Student: The target is a HigA2-like helix-turn-helix domain-containing protein from Nocardia: MSALDLKVRLQFATAIWDRISELELSGVEAAARLGCGSTEITRIKQQKVEGFSVSKLCEWAEKLRLDVDVVFTGPSTDAHAERRHA

The starting binder is a nanobody: QVQLVESGGGLVQPGGSLRLSCAASGSDISKRAMGWYRQAPGKQRELVAHISTLGITNYADSVKGRFTISRDNAKNTVYLQMNSLKPEDTAVYYCNEARYYLLLRARPRDGGGGSWGQGTQVTVSS

Computed backbone of the complex, before any changes:
Amino acid sequence: MSALDLKVRLQFATAIWDRISELELSGVEAAARLGCGSTEITRIKQQKVEGFSVSKLCEWAEKLRLDVDVVFTGPSTDAHAERRHA
Amino acid sequence: QVQLVESGGGLVQPGGSLRLSCAASGSDISKRAMGWYRQAPGKQRELVAHISTLGITNYADSVKGRFTISRDNAKNTVYLQMNSLKPEDTAVYYCNEARYYLLLRARPRDGGGGSWGQGTQVTVSS
């Protein structure tokens, strides 16, 4: 798993858990909402994401009515600054 | 009706420190992810620091190692400790619910976001 892949999954898990908290769902209620077991809810809370695809995390965000966009930062400003010196 | 009041800004010399406070009323922020944002004149508002409901933190690369976000749930308050301040940190600083997770933007479909406060001015100048 790439470092970027892991970072994305961790941020999804963080956003999902924050949404569960915002909605004040119990672990049982969250599991029912996501169509998963309590083990999966515990793993989301614990940031244990290796067993979850990004696709699965997207599905769970949708079930919590959370719109998620991927943010792209564009080319590095360090490359632009180096052109100034060249 | 969540109200967020930022304070603790001011004028400091480069290398100085400030601690910003964000006092919340009308909502229990222990149930909400919170963030500090800043906006310099002529620039877009940018996320500076984020803290999840579990205390997981993330920082913009430009402030990593110098700024620390924290919360005190008993006081319903979020803090930003800013050390080793640089002129580039000059901006109005705002707190809000954090909908911006560095690589992801997450937005409740049902409009569960808060409103912006007036912010607190931080000026780093000799």

How does it sit?

Tutor: The structures and binding effects here are all computed, not measured. Numbering runs sequentially along each chain, with no antibody scheme. The binder's CDR3 lies along a target strand, its backbone hydrogen-bonding to target Arg65, Asp67, Asp69 and Val71. Binder Tyr101 and Leu104 lean on the neighboring helix, while CDR1 and CDR2 meet that helix around target Asp18 and Glu22.

Student: With that as the reference, what do the binder edits Ile56→Arg + Tyr101→Asp + Arg107→Gly do?

Tutor: Ile56 touches target Gln47, Tyr101 covers the helix and hydrogen-bonds to target Asp18, and Arg107 pairs its backbone with target Asp67. The variant ranks far worse and has no reliable pose. An aspartate near target Asp18 may be repelled, though no edit is isolated.

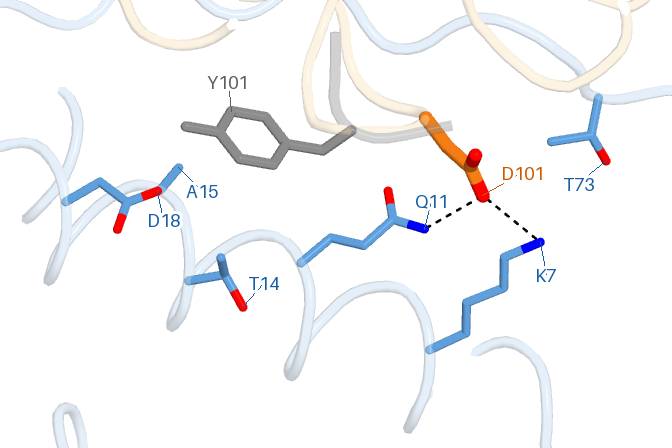
Tyr101→Asp near target Gln11, Thr14 and Asp18, with the old side chain gray, the new one orange and target residues blue. Dashes in these pictures mark polar contacts in a single prediction; the discussion ignores those that don't recur across predictions.

Student: And His50→Ser + Gly112→Ser?

Tutor: His50 grazes target Asp18, and Gly112 has no lasting contact. The ranking is about the same, so the reference stays. Ser50 makes no steady contact, Ser112 brushes target Glu22, and binder Arg99 loses its salt bridge to that glutamate, suggesting the bridge matters little.

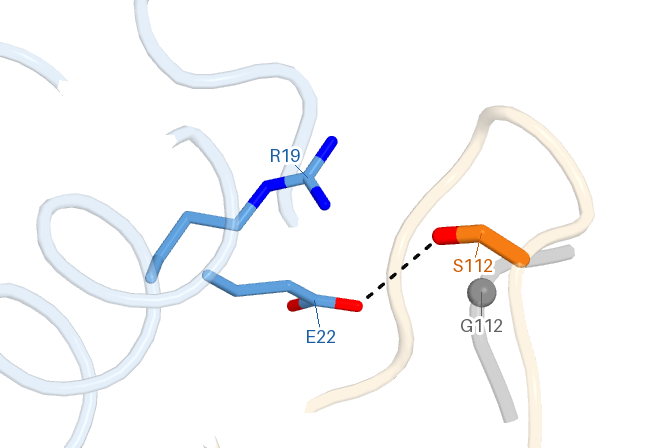
Gly112→Ser near target Arg19 and Glu22.

Student: What about Arg32→Tyr + Pro108→Ser + Gly112→Leu?

Tutor: Arg32 forms a salt bridge with target Glu22, Pro108 rests on target Arg19, and Gly112 is free. These edits are predicted to weaken binding greatly. The placement is uncertain, but lost charge pairing or a looser loop could contribute.

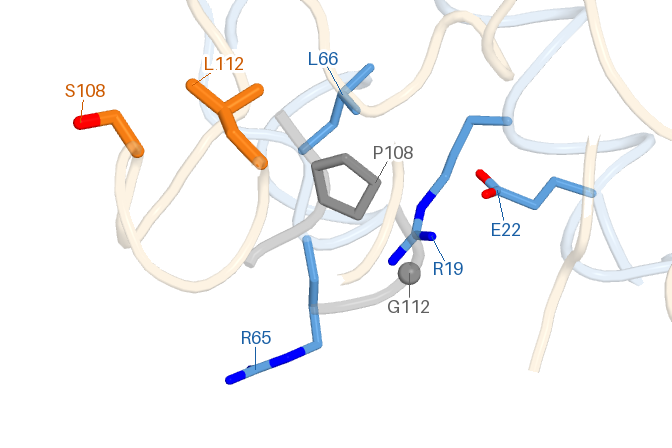
Pro108→Ser + Gly112→Leu laid onto the reference pose, near target Arg19, Glu22 and Arg65.

Student: How does Thr53→Asn + Glu97→Ser fare?

Tutor: Thr53 hydrogen-bonds to target Asp18 and touches target Ser21, while Glu97 sits near the like-charged target Glu22. The pair ranks far worse, without a dependable pose. Removing repulsion ought to help, so asparagine may fit poorly, or Glu97 may support the binder's own structure.

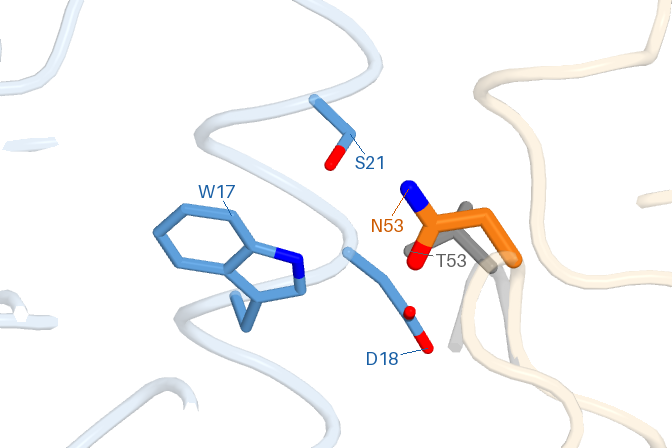
Thr53→Asn laid onto the reference pose, near target Trp17, Asp18 and Ser21.

Student: And Leu104→Val + Asp110→Asn?

Tutor: Leu104 nestles among target Gln11, Phe12, Val68 and Val70, and Asp110 pairs with target Arg65. This ranks worse, and its pose is unsettled. Valine may be too short for the pocket, and asparagine cannot keep the salt bridge.

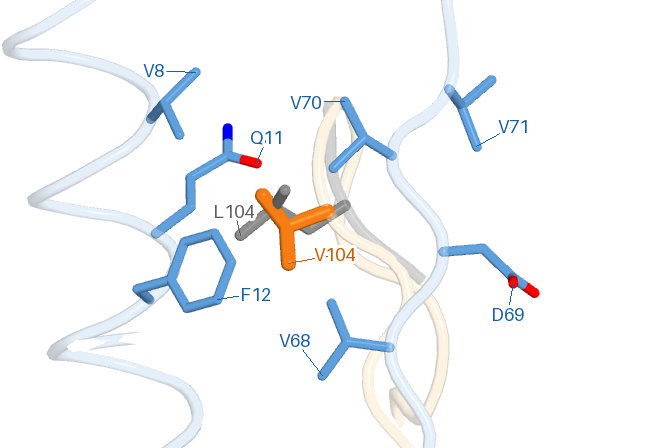
Leu104→Val near target Phe12, Val68 and Val70.

Student: What happens with Leu103→Pro + Leu104→Ile?

Tutor: Leu103 touches target Lys7 and Gln11 and pairs its backbone with target Val71; Leu104 fills that same pocket. The variant ranks better and becomes the reference. Pro103 keeps the pairing and meets target Lys7 and Val8, while Ile104 holds most of the pocket. Binder Leu102 gains contacts with target Gln11 and Val71, and binder Arg105 gains a salt bridge to target Asp69. Proline may stiffen the loop in a useful shape, though the edits come together.

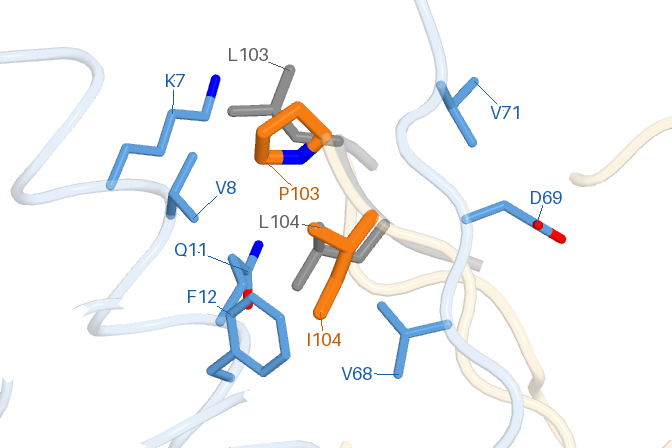
Leu103→Pro + Leu104→Ile near target Lys7, Val8, Phe12 and Val68.

Student: From there, Lys31→Arg + Pro103→Phe + Ile104→Leu?

Tutor: Lys31 makes a backbone hydrogen bond with target Glu22, and the other two sit as just described. The edits are predicted to weaken binding. Arg31 touches target Glu24 but lacks the backbone bond, Phe103 adds target Gln11, and Leu104 regains target Val70. Binder Leu102 slips off target Val71, so the loop may accommodate the ring awkwardly.

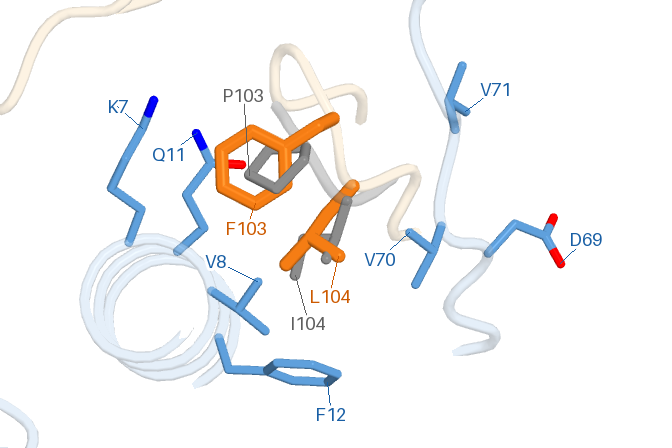
Pro103→Phe + Ile104→Leu near target Lys7, Gln11, Phe12 and Val70.

Student: What about Thr53→Ser + Glu97→Asp?

Tutor: Thr53 bonds to target Asp18, and Glu97 lies near target Glu22. The ranking hardly moves, and neither edit is kept. Ser53 retains the hydrogen bonds with less packing, and Asp97 has no steady contact. The hydroxyl seems more important than threonine's methyl.

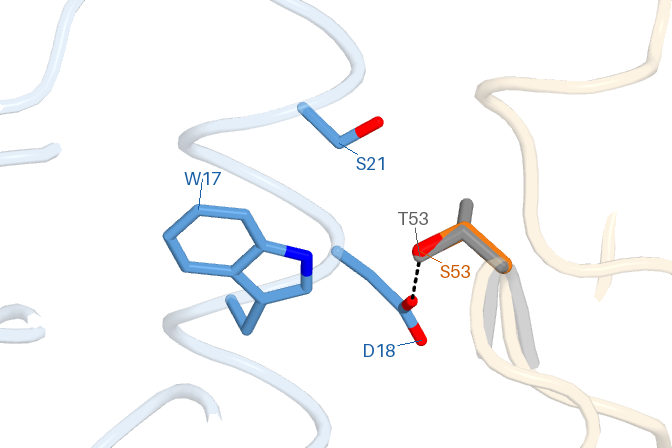
Thr53→Ser near target Trp17, Asp18 and Ser21.

Student: And Lys31→Arg + Arg99→Met?

Tutor: Lys31 has its backbone bond to target Glu22, while Arg99 has no stable partner in this reference. The pair is predicted to strengthen binding and is carried forward. Arg31 keeps the bond and reaches target Glu24, and Met99 settles against target Arg19 and Leu66. Trading an idle charge for nonpolar packing plausibly helps, though either edit could contribute.

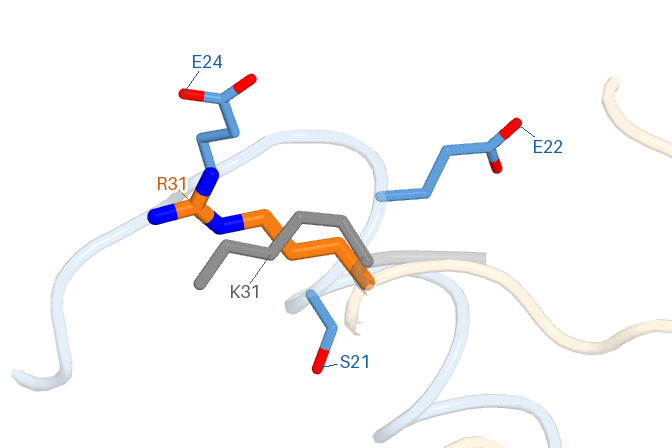
Lys31→Arg near target Ser21, Glu22 and Glu24.

Student: How about Arg105→Asn + Arg107→Lys?

Tutor: Their backbones pair with target Asp69 and Asp67 respectively, and Arg105 adds a salt bridge. This variant ranks worse. The pairing survives, but the bridge goes, as do binder Tyr101's bond to target Gln11 and binder Ala106's contact with target Leu66. The side chains may help seat the loop along this acidic strand.

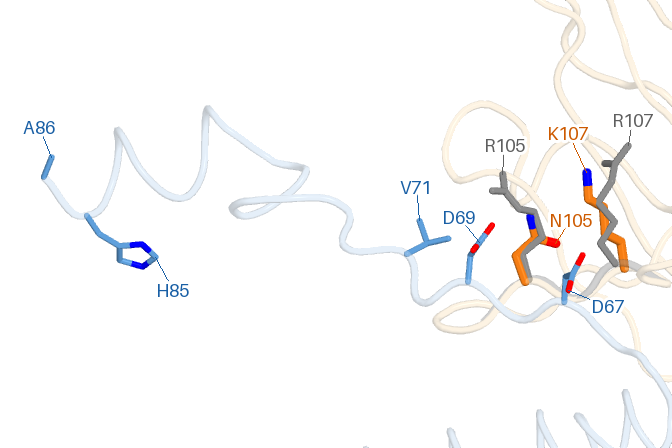
Arg105→Asn + Arg107→Lys near target Asp67 and Asp69.

Student: What do Arg31→Glu + Thr53→Asp + Pro108→Thr do?

Tutor: Arg31 meets target Glu22 and Glu24, Thr53 holds target Asp18, and Pro108 touches target Arg19. Predicted binding weakens sharply, leaving no trustworthy pose. New negative charges facing an acidic patch are a likely cause.

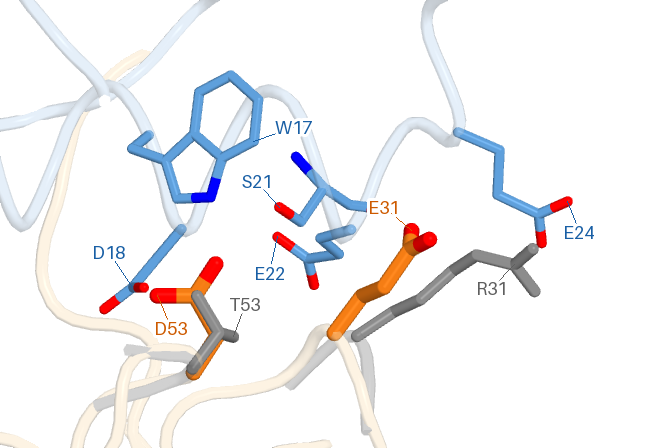
Arg31→Glu + Thr53→Asp laid onto the reference pose, near target Asp18, Glu22 and Glu24.

Student: And Tyr100→Phe + Tyr101→Val + Asp110→Ser?

Tutor: Tyr100 skims target Val71, Tyr101 spans target Gln11, Thr14, Ala15 and Asp18, and Asp110 bridges to target Arg19 and Arg65. The result ranks far worse. Phe100 moves onto target Gln11 and Thr14, but Val101 makes only glancing contact and Ser110 nothing steady. Losing Tyr101's ring and hydroxyl, along with the salt bridges, probably outweighs that gain.

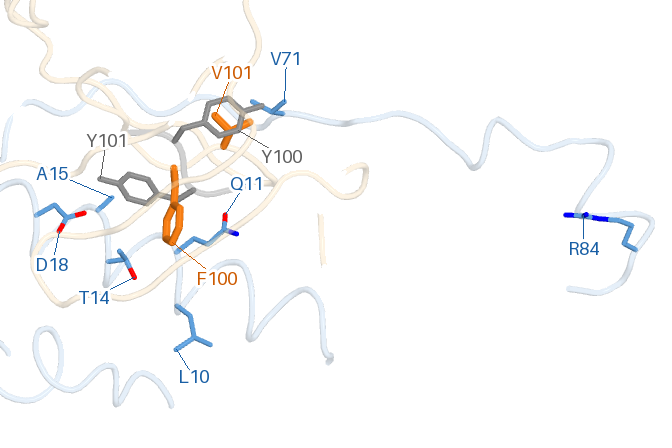
Tyr100→Phe + Tyr101→Val near target Gln11, Thr14, Asp18 and Val71.

Student: What about Asn58→Leu + Leu102→Ile?

Tutor: Asn58 just reaches target Gln11; Leu102 bonds to it through the backbone and lies against target Val71. This ranks far worse, with no clear placement. Isoleucine's branching near the backbone might strain the loop, but the contacts don't settle it.

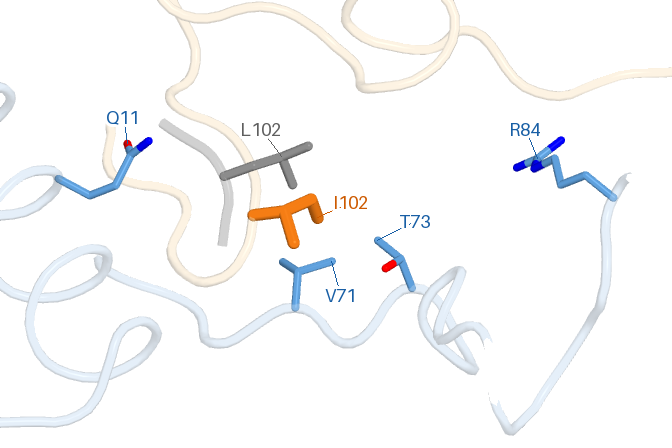
Leu102→Ile near target Gln11, Val71 and Thr73.

Student: And Leu102→Gly + Pro103→Phe + Ile104→Leu?

Tutor: Leu102 meets target Gln11 and Val71, Pro103 meets target Lys7 and Val8, and Ile104 occupies the pocket by target Phe12. The variant ranks better and becomes the reference. Gly102 makes little contact, while Phe103 spreads across target Leu4, Lys7, Gln11 and Phe72. The backbones of Phe103 and Leu104 bond to target Gln11, although binder Arg105 loses its salt bridge. The earlier variant with Phe103 and Leu104, which ranks worse, lacks Gly102 and Met99, so glycine may give the ring freedom to settle.

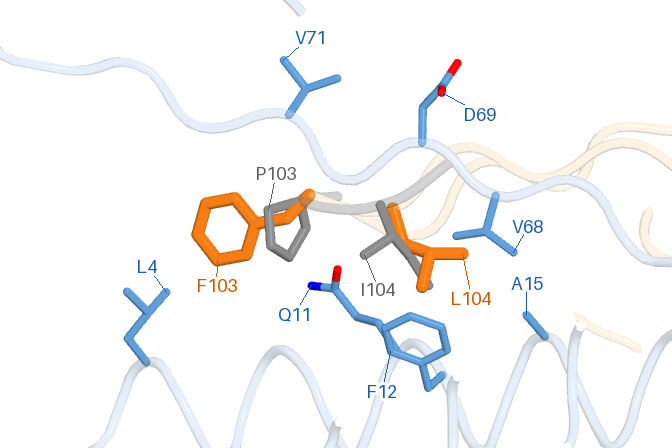
Pro103→Phe + Ile104→Leu near target Leu4, Gln11, Phe12 and Val68.

Student: How does Ala33→Pro + Gly114→Leu compare?

Tutor: Ala33 touches target Asp18, and Gly114 has no regular partner. Predicted binding is essentially unchanged, so the reference stands. Pro33 keeps the contact and Leu114 adds none, which probably explains the tie.

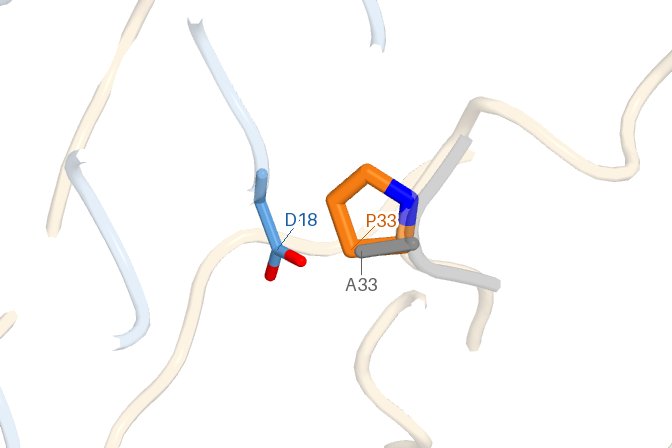
Ala33→Pro near target Asp18.

Student: What about Ala106→Leu + Arg109→Tyr?

Tutor: Ala106 rests on target Leu66, and Arg109 forms salt bridges with target Glu62 and Asp67. Together the edits rank far worse. Tyr109 keeps a backbone bond to target Arg65 but loses the bridges. Leu106 meets target Ala15 and Val68, while binder Met99, Tyr101 and Phe103 each lose some contact. Both lost charge and crowding could be responsible.

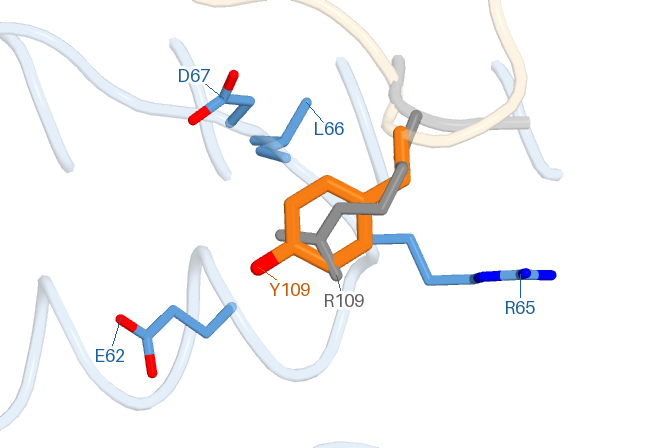
Arg109→Tyr near target Glu62, Arg65 and Asp67.

Student: And Leu54→Val + Arg107→Gly?

Tutor: Leu54 lies against target Trp17 and Lys45, and Arg107 pairs its backbone with target Asp67. The edits are predicted to weaken binding greatly, and no reliable pose emerges. Valine may fall short of the tryptophan, or glycine may loosen the paired strand.

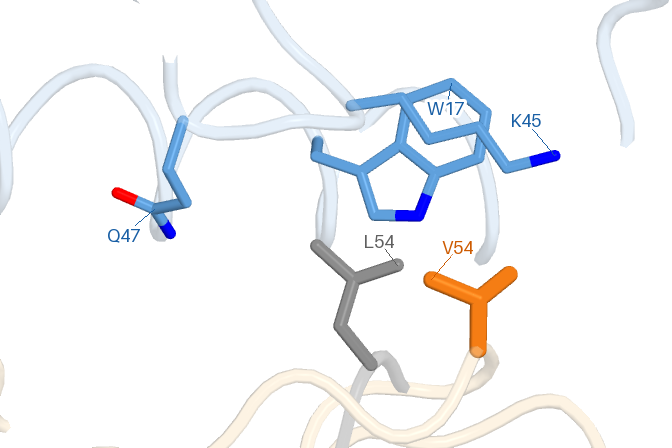
Leu54→Val near target Trp17, Lys45 and Gln47.

Student: Which design is best overall?

Tutor: The one carrying Lys31→Arg + Arg99→Met + Leu102→Gly + Leu103→Phe, with Leu104 restored. It ranks far better than the start, and its interface is predicted with confidence: QVQLVESGGGLVQPGGSLRLSCAASGSDISRRAMGWYRQAPGKQRELVAHISTLGITNYADSVKGRFTISRDNAKNTVYLQMNSLKPEDTAVYYCNEAMYYGFLRARPRDGGGGSWGQGTQVTVSS

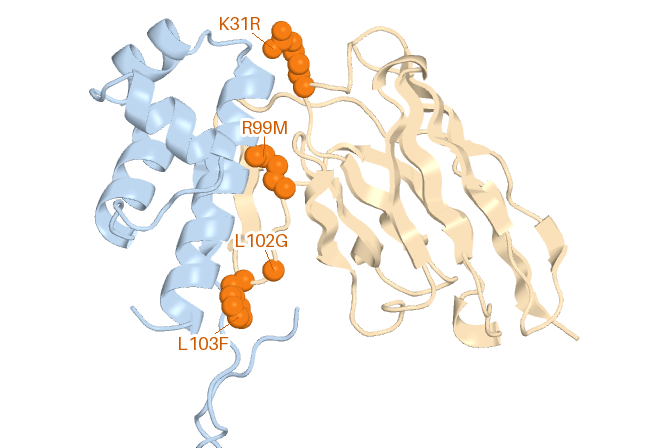
The final complex, with the target pale blue, the binder pale orange and side chains that differ from the start as orange spheres.

Student: So what does this target want from a binder?

Tutor: The predictions favor a CDR3 backbone paired along target Arg65 to Val71, with nonpolar side chains against the helix and strand. On the binder, that means Met99, Phe103 alongside Gly102, leucine or isoleucine at 104, and a small Ala106. They also favor binder Tyr101 and a small hydroxyl residue at 53 to hold target Asp18, and binder Leu54 against target Trp17. Binder Arg109 complements target Glu62 and Asp67, while binder Asp110 pairs with target Arg19.

They disfavor acidic residues at binder positions 31, 53 and 101, valine at 54, 101 or 104, glycine at 107, and loss of charge at 109 or 110. Every variant combines edits, so each of these preferences is an inference and may depend on neighboring residues.